How does a binder grip a helical surface on which greasy and charged side chains sit side by side? It has to cover the nonpolar patches while giving any polar group it buries a partner to replace water. That is the problem posed by our target, a hydrogenase expression/formation protein from Alphaproteobacteria, and our binder is a nanobody. The structures and binding effects that follow, however plausible, are computed predictions and have not been measured.

Here is the target: MQSDDPFLQALLAELRMLLAQLLESGESGQIDLLRLPMAPAQTEALRALLGQGEIVITLEAEGPSRIEETRLSGVWWVEHHDRAGHLVARLLEVAAVPEIVPAAAPDIGASLGVLSGEDAGKAET

And here is the starting nanobody: DVQLQESGGGLVQAGGSLRLSCAASGSISSEYITGWWRQAPGKEREFVARIFISGNIDLADSVKGRFTISIDSAENTLALQMNRLKPEDTAVYYCFADDGDKYWGQGTQVTVSS

Modelled complex:
Amino acid sequence: MQSDDPFLQALLAELRMLLAQLLESGESGQIDLLRLPMAPAQTEALRALLGQGEIVITLEAEGPSRIEETRLSGVWWVEHHDRAGHLVARLLEVAAVPEIVPAAAPDIGASLGVLSGEDAGKAET
Amino acid sequence: DVQLQESGGGLVQAGGSLRLSCAASGSISSEYITGWWRQAPGKEREFVARIFISGNIDLADSVKGRFTISIDSAENTLALQMNRLKPEDTAVYYCFADDGDKYWGQGTQVTVSS
């Protein structure tokens, strides 16, 4: 996978390093695209280059998030919006599973409380 | 093309510190992976440190915790702070930039005496 755009080539080289890291040690990583000096055309070219895989994840946290698997296994296109609908994050996440997807232990604990009839109404935060 | 010039090399005793600088002829923070490689006598050039355009840093295992890499965007310079130097750090240090093609400086000698 290559691009004639030197900026996109540099991003692909970084993704290669992050994928190697993930494969060798299990360590995940990311590239924050919103903090980069990218023209809209470069963003669209990168998205087209990486393509779309089989998995799309949507979730509602402190605003809607959309996470799309790219054609590269372990590389995810992540967009997060605030409650007002503004895009607040766009990143490439390199991980086996996007970090926001697994349930957190406090949330699991709250679920146990719901099923047990205990502090179920107080576990949400 | 970008042109690169290293400075800051020299002779230092083991346990000491040196700071290398690399001046670039054009902007290096937005279009280039930049970094440092080194070559000891009789050895192949080996990776030391690099900064990706996103700001993520990659360090060779042999220098982690001792070396720090940074870019000064206003001065358009790449720096390598080398602490707790060891005799095995003795080498010619090369600044590099990579945009799909690789660009190298002339090198600066670092000698660490025991």
């Amino acid at each position: 996978m290559q691009s004639d755009d030197p900026f996109l080539q540099a991003l692909l080289a970084e993704l290669r390093m992050l994928l190697a890291q993930l494969l060798e040690s299990g360590e995940s990583g990311q590239i924050d695209l919103l903090r980069l000096p990218m023209a809209p055309a470069q963003t669209e070219a990168l998205r087209a280059l990486l393509g779309q895989g089989e998995i799309v994840i949507t979730l509602e946290a402190e605003g809607p998030s959309r996470i799309e698997e790219t054609r590269l296994s372990g590389v995810w296109w992540v967009e997060h919006h605030d409650r007002a609908g503004h895009l607040v994050a766009r990143l490439l996440e390199v991980a086996a599973v996007p970090e926001i997807v697994p349930a957190a232990a406090p949330d699991i604990g709250a679920s146990l409380g719901v099923l047990s009839g205990e502090d179920a109404g107080k576990a949400e935060t | 093309d970008v042109q690169l010039q290293e400075s800051g090399g020299g002779l230092v005793q083991a346990g000491g510190s040196l700071r290398l600088s690399c001046a670039a002829s054009g902007s290096i923070s937005s279009e280039y992976i930049t970094g440092w490689w080194r070559q000891a006598p009789g050895k192949e050039r080996e990776f030391v440190a690099r900064i990706f355009i996103s700001g993520n840093i990659d360090l060779a295992d042999s220098v982690k915790g001792r070396f720090t890499i940074s870019i000064d965007s206003a001065e358009n310079t790449l720096a390598l702070q080398m602490n707790r130097l060891k005799p095995e750090d003795t080498a010619v240090y090369y600044c590099f930039a990579d945009d799909g093609d690789k660009y190298w400086g002339q090198g600066t000698q670092v000698t660490v005496s025991s």

Numbering runs sequentially along each chain, with no antibody scheme. At the start, the nanobody works mainly through CDR2. Its Phe52 lies against target Glu14 and Met17, and its Ile53 against Phe7, Ala10 and Leu11. Its Ser54 and Asn56 both hydrogen-bond to Glu14, and Asn56 also bonds to the backbone of target Gln30. From CDR1, Ile33 rests on target Ala10. We compare each design with the best one so far, which we call the parent.

## Design 1: Asp58→Phe

With Asp58→Phe in CDR2, the binder appears, in the model, to outbind the parent. The aspartate only grazes target Met17, whereas the phenyl ring lies against Met17, Leu18 and Gln21, and binder Phe47 now reaches Met17 too. A carboxylate has little to offer methionine and leucine, so the gain probably comes from covering them with a nonpolar group of suitable shape. This design becomes the parent.

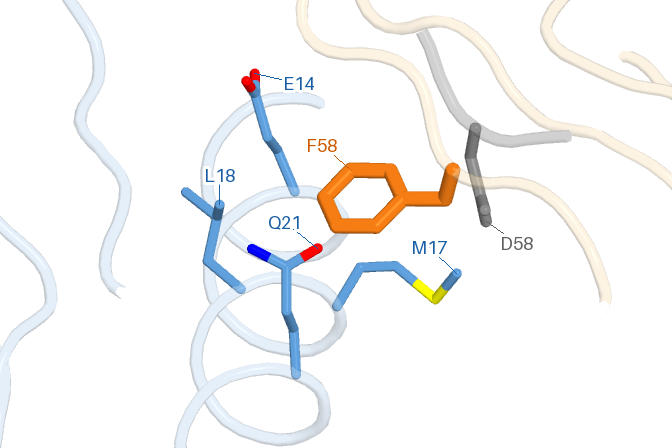
Asp58→Phe beside target Met17, Leu18 and Gln21, with the old side chain in gray, the new one in orange and target residues in blue. Only one of the repeated predictions is pictured each time, with dashes for its possible hydrogen bonds; the text follows the consensus of the predictions, so the two can differ.

## Design 2: Phe52→Leu

The Phe52→Leu variant, also in CDR2, is predicted to show much weaker binding than the parent. The parent's ring spans target Ala13, Glu14 and Met17; with leucine, the model finds no reliable placement for the nanobody. Leucine is hydrophobic but smaller and not flat, which suggests that greasiness alone is insufficient here. We keep Phe52.

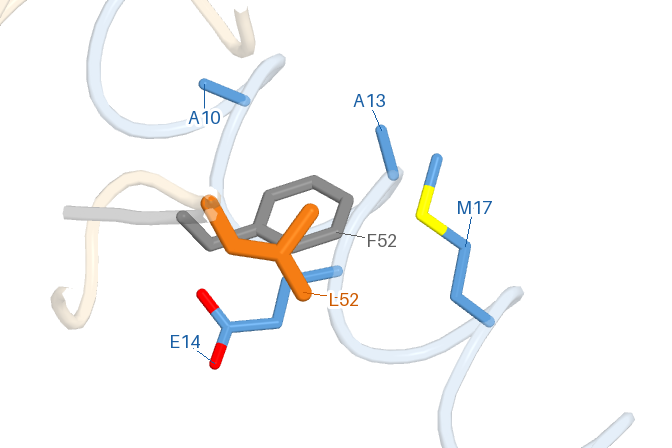
Phe52→Leu with target Ala13, Glu14 and Met17.

## Design 3: Asn56→Asp and Phe58→Leu

When we check Asn56→Asp and Phe58→Leu together in silico, they look like a major downgrade. No dependable complex emerges. In the parent, Asn56 hydrogen-bonds to target Glu14 and the Gln30 backbone, while Phe58 covers Met17, Leu18 and Gln21. Aspartate lacks the amide's donor group and would bring negative charge next to Glu14. That is a plausible cause, but this design alone cannot separate the edits, and neither is kept.

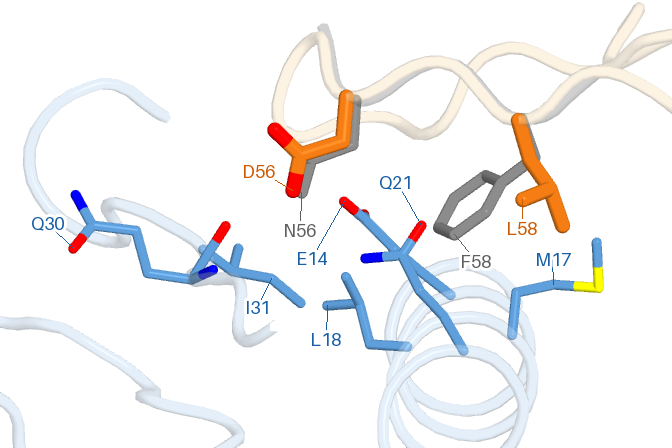
Asn56→Asp and Phe58→Leu laid onto the parent's pose, near target Glu14, Met17, Leu18, Gln21 and Gln30.

## Design 4: Phe52→His

Phe52→His is expected to weaken binding severely. Histidine offers a flat ring to target Ala13, Glu14 and Met17, yet the binding arrangement becomes uncertain. Its ring is smaller and more polar than phenyl, and presumably makes a poorer cover for this stretch of helix. The parent stays.

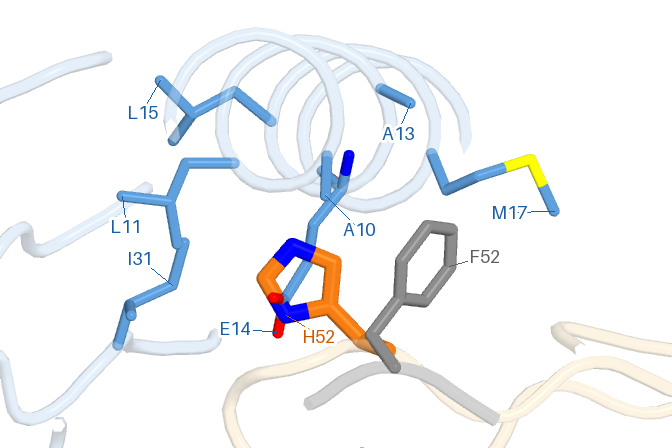
Phe52→His laid onto the parent's pose, with target Ala13, Glu14 and Met17.

## Design 5: Phe52→His and Ser54→Tyr

Now take Phe52→His with Ser54→Tyr: predicted binding deteriorates sharply against the parent. The pair replaces both the phenyl ring on the target helix and the small CDR2 hydroxyl that bonds to target Glu14, and the nanobody again has no settled position. Histidine does that by itself, so we learn only that tyrosine fails to rescue it. We drop both edits.

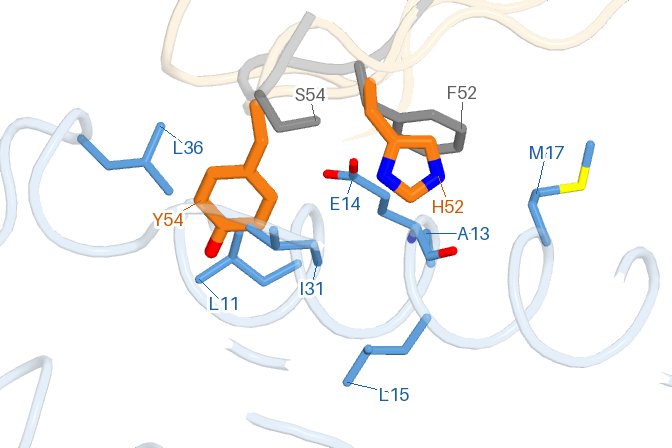
Phe52→His and Ser54→Tyr laid onto the parent's pose, near target Leu11, Glu14, Met17 and Ile31.

## Design 6: Phe58→Leu

With Phe58→Leu on its own, the modelled binder appears to match the parent. Leucine keeps target Met17 but gives up Leu18 and Gln21, and binder Phe47 leaves Met17. Perhaps in compensation, binder Ile53 gains target Ala10, while Ser54 touches Ile31 and adds a backbone hydrogen bond with Glu14.

So position 58 apparently does not need a ring, and suspicion in design 3 shifts to Asn56→Asp. With no clear gain, we retain Phe58.

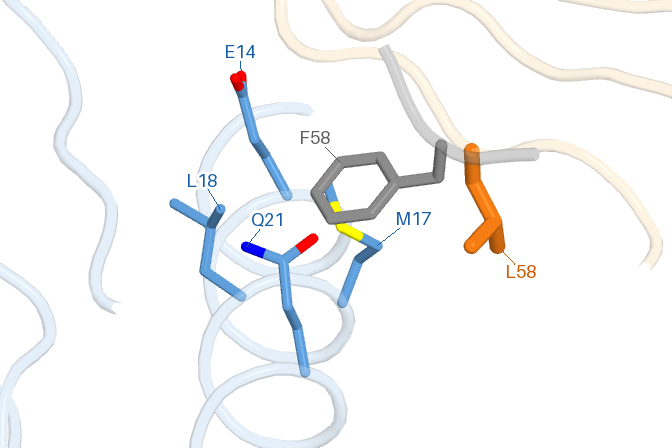
Phe58→Leu with target Met17, Leu18 and Gln21.

## Design 7: Phe52→Val

The Phe52→Val variant will presumably bind far more weakly than the parent, going by the prediction. No trustworthy pose is found. Valine is short and branches close to the backbone, so it probably cannot span target Ala13, Glu14 and Met17 as the ring does. We set it aside.

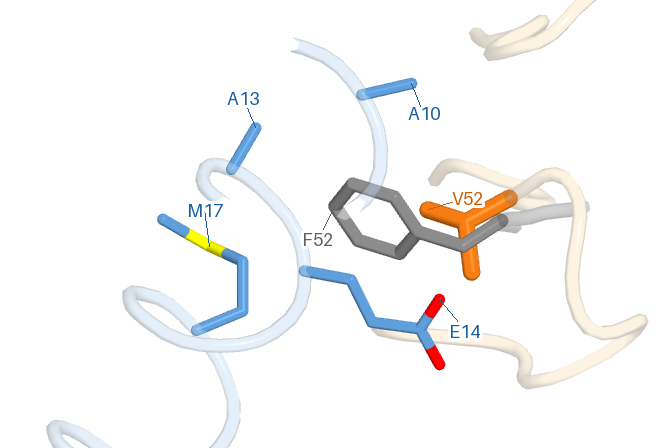
Phe52→Val with target Ala13, Glu14 and Met17.

## Design 8: Tyr32→Glu

Checked in silico, Tyr32→Glu in CDR1 looks like a downgrade. The tyrosine only brushes target Pro6 and Phe7, and the glutamate makes no lasting contact at all. Those target residues are nonpolar, likely better company for a ring than for a carboxylate. Even a light contact at the rim may therefore be worth having, and Tyr32 stays.

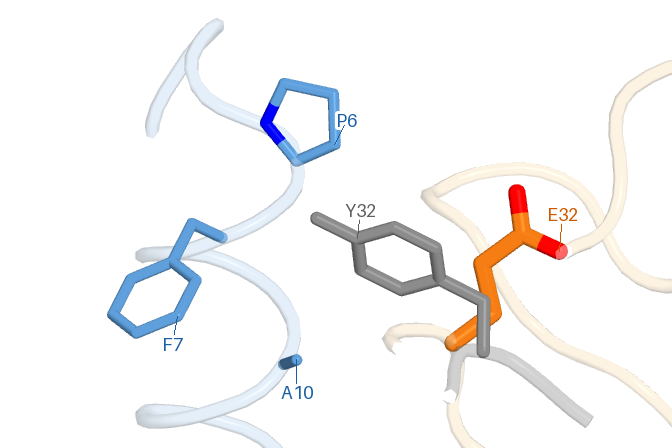
Tyr32→Glu near target Pro6, Phe7 and Ala10.

## Design 9: Phe52→Lys

Phe52→Lys is expected to weaken binding greatly. You might imagine lysine pairing with target Glu14, but the model cannot place this nanobody with any confidence. A flexible, charged chain is apparently no substitute for a broad nonpolar face over Ala13 and Met17. The parent is unchanged.

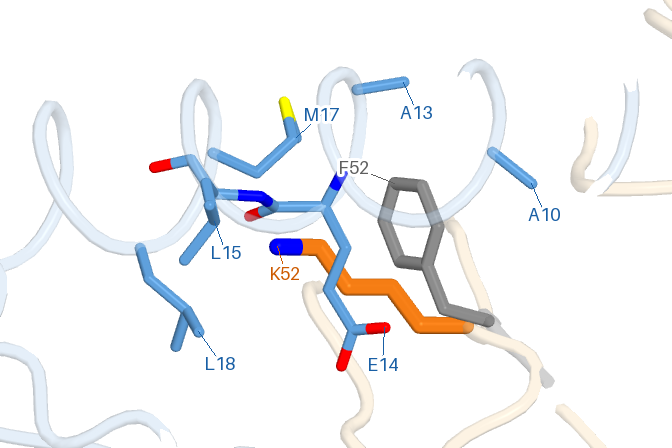
Phe52→Lys laid onto the parent's pose, with target Ala13, Glu14 and Met17.

## Design 10: Ile53→Phe and Asn56→Leu

For Ile53→Phe with Asn56→Leu, both in CDR2, computed binding falls far below the parent's. The complex loses its definition. Leucine cannot make the hydrogen bonds that Asn56 makes to target Glu14 and the Gln30 backbone, and a larger residue at 53 might crowd target Phe7, where the isoleucine rests. Either edit could be responsible, and we carry neither forward.

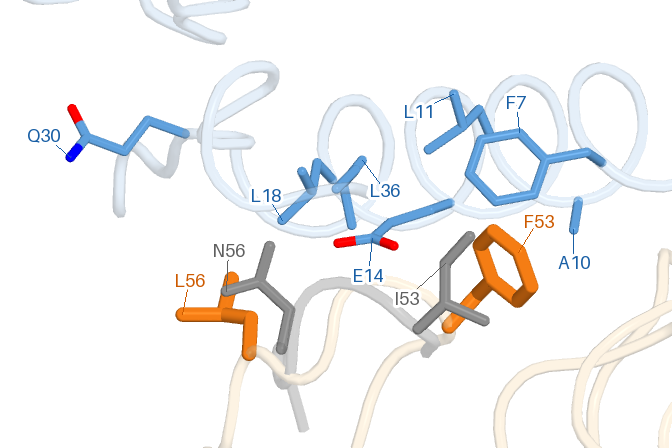
Ile53→Phe and Asn56→Leu with target Phe7, Leu11, Glu14 and Gln30.

## Design 11: Phe58→Asp and Asp98→Phe

With Phe58→Asp and Asp98→Phe in place, the binder appears in the model to underperform the parent badly. The first edit undoes design 1, removing the ring from target Met17, Leu18 and Gln21. The second alters a CDR3 residue with no persistent target contact. This variant has no convincing pose, although the starting nanobody docks with Asp58, so the CDR3 edit may contribute in a way the contacts do not reveal. Both are discarded.

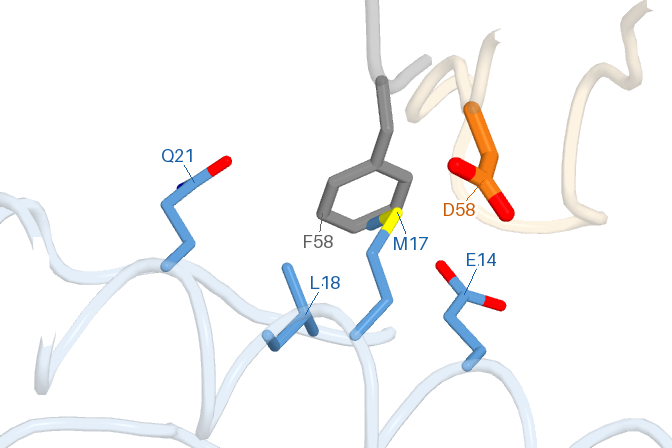
Phe58→Asp with target Met17, Leu18 and Gln21.

## Design 12: Phe52→Tyr

The Phe52→Tyr variant is predicted to bind much more weakly than the parent. Yet the ring still lies on target Ala13, Glu14 and Met17. Binder Phe47 loses Met17, while Tyr32 and Ile53 gain target Ala10, and Ser54 adds a backbone hydrogen bond with Glu14. These contacts do not account for so large a drop; perhaps the extra hydroxyl is awkward to accommodate. We stay with phenylalanine.

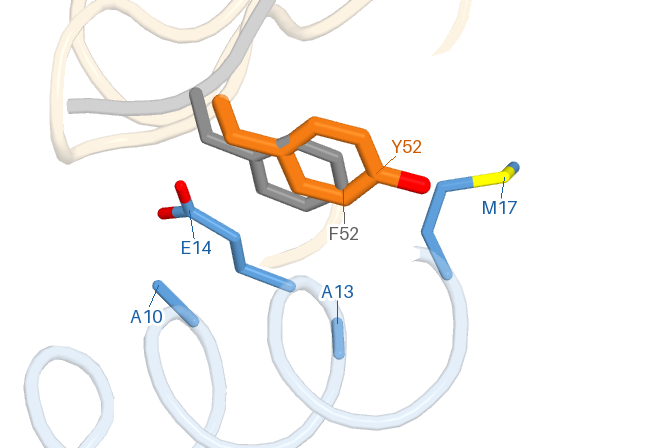
Phe52→Tyr with target Ala13, Glu14 and Met17.

## Design 13: Phe58→Ile

In silico, Phe58→Ile looks like a steep downgrade. Isoleucine keeps target Met17 and loses Leu18 and Gln21, and binder Phe47 comes off Met17. Binder Tyr32 and Ile53 pick up target Ala10, and Ser54 gains the backbone bond with Glu14.

Notice how closely this resembles leucine, which is predicted to match the parent. Contacts leave the difference unexplained, though isoleucine's branch next to the backbone may fit poorly here. Phe58 remains.

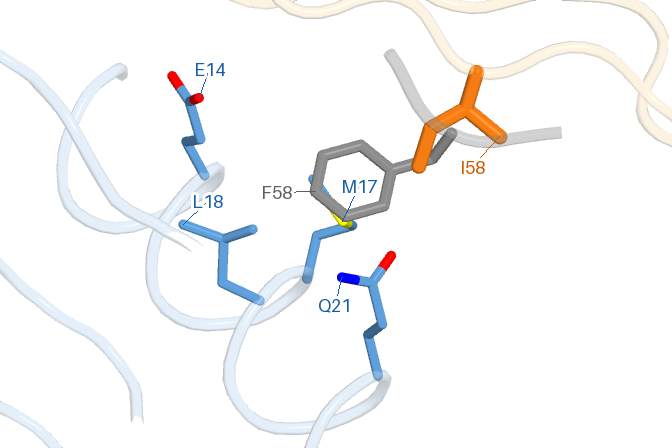
Phe58→Ile with target Met17, Leu18 and Gln21.

## Design 14: Phe52→Ala

Phe52→Ala is expected to weaken binding drastically. Only a methyl group is left to face target Ala13, Glu14 and Met17, and no reliable complex is predicted. Removing the ring probably leaves a gap in the middle of the interface, so we keep the parent.

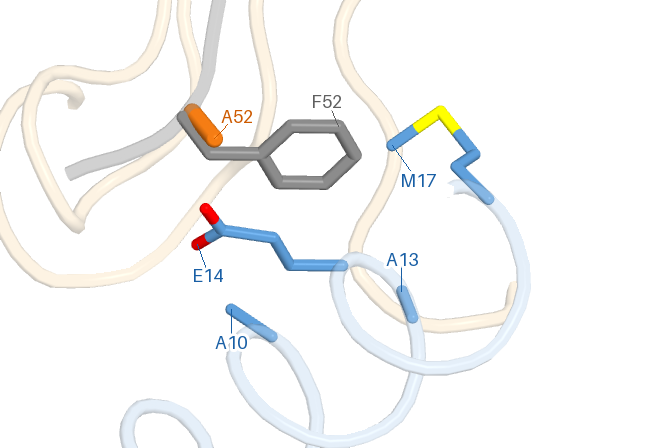
Phe52→Ala with target Ala13, Glu14 and Met17.

## Design 15: Phe52→Met

With Phe52→Met, modelled binding deteriorates greatly relative to the parent. The nanobody does dock, and methionine reaches target Glu14 and Met17, but it misses Ala13. Binder Ile53 gains target Ala10, while Phe47 loses Met17. A flexible nonpolar chain seems to reproduce only part of the phenyl ring's fit, and the edit is not kept.

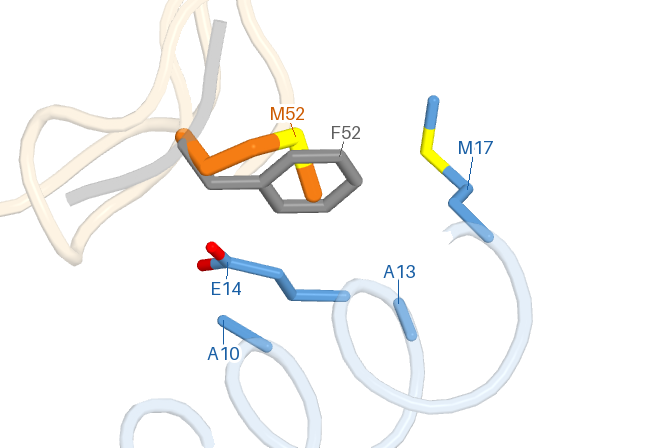
Phe52→Met with target Ala13, Glu14 and Met17.

## Design 16: Ile57→Thr and Asp99→Glu

With Ile57→Thr in CDR2 and Asp99→Glu in CDR3, the binder is predicted to outbind the parent by a wide margin. Position 57 has no stable target contact before or after. Asp99 just skims target Pro6, and Glu99 makes no steady contact.

The other changes lie elsewhere: binder Tyr32 settles onto target Phe7 and Ile33 onto Ala10, while Phe47 leaves Met17 and binder Arg50 comes close to the like-charged target Arg16. The edits may alter how the loops sit, but the contacts do not explain the size of the gain, and we cannot credit either edit alone. Both are carried forward.

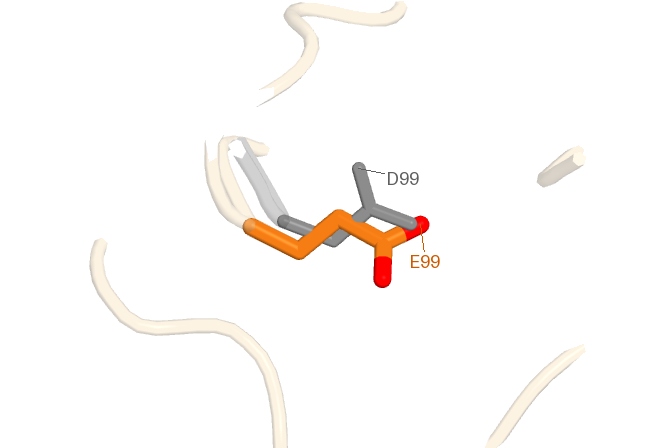
Asp99→Glu, with the earlier binder laid onto the new pose and no target residue close enough to be drawn.

## What this target asks for

Design 16 is the best overall, combining Ile57→Thr, Asp58→Phe and Asp99→Glu. Its interface is modelled with confidence, and it is predicted to bind far better than the starting nanobody.

Here is its sequence: DVQLQESGGGLVQAGGSLRLSCAASGSISSEYITGWWRQAPGKEREFVARIFISGNTFLADSVKGRFTISIDSAENTLALQMNRLKPEDTAVYYCFADEGDKYWGQGTQVTVSS

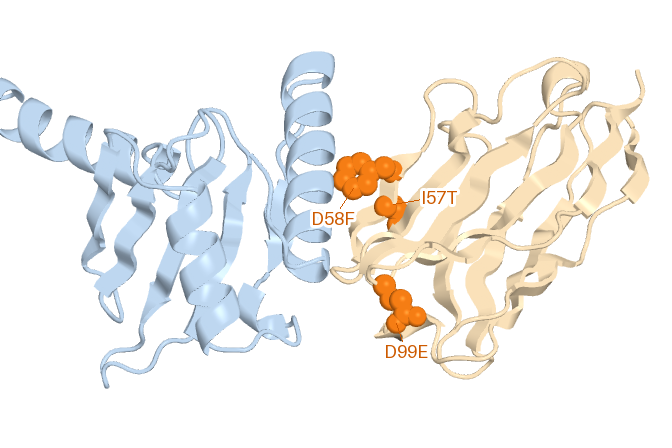
The whole final complex, with the target in pale blue, the binder in pale orange and the side chains that differ from the start as orange spheres.

The predictions favor a binder that lays nonpolar side chains along the target helix and supplies hydrogen-bond donors to its Glu14. Above all, they favor phenylalanine at binder position 52, over target Ala13, Glu14 and Met17; every replacement tried fares far worse, even tyrosine. At 58, beside target Met17 and Leu18, they favor phenylalanine or leucine over aspartate or isoleucine.

Binder Ser54 and Asn56 provide the polar contacts to target Glu14, with Asn56 also holding the Gln30 backbone. Both look worth keeping, although neither is edited alone. Binder Tyr32, Ile33 and Ile53 together cover the nonpolar patch formed by target Pro6, Phe7, Ala10 and Pro37. Away from direct contact, the predictions favor Thr57 and Glu99 as a pair.

They argue against a carboxylate at binder position 32 or 58, and probably at 56. Two like-charge pairings remain, binder Arg50 near target Arg16 and binder Asp61 near target Glu24, and whether relieving them would help is untested.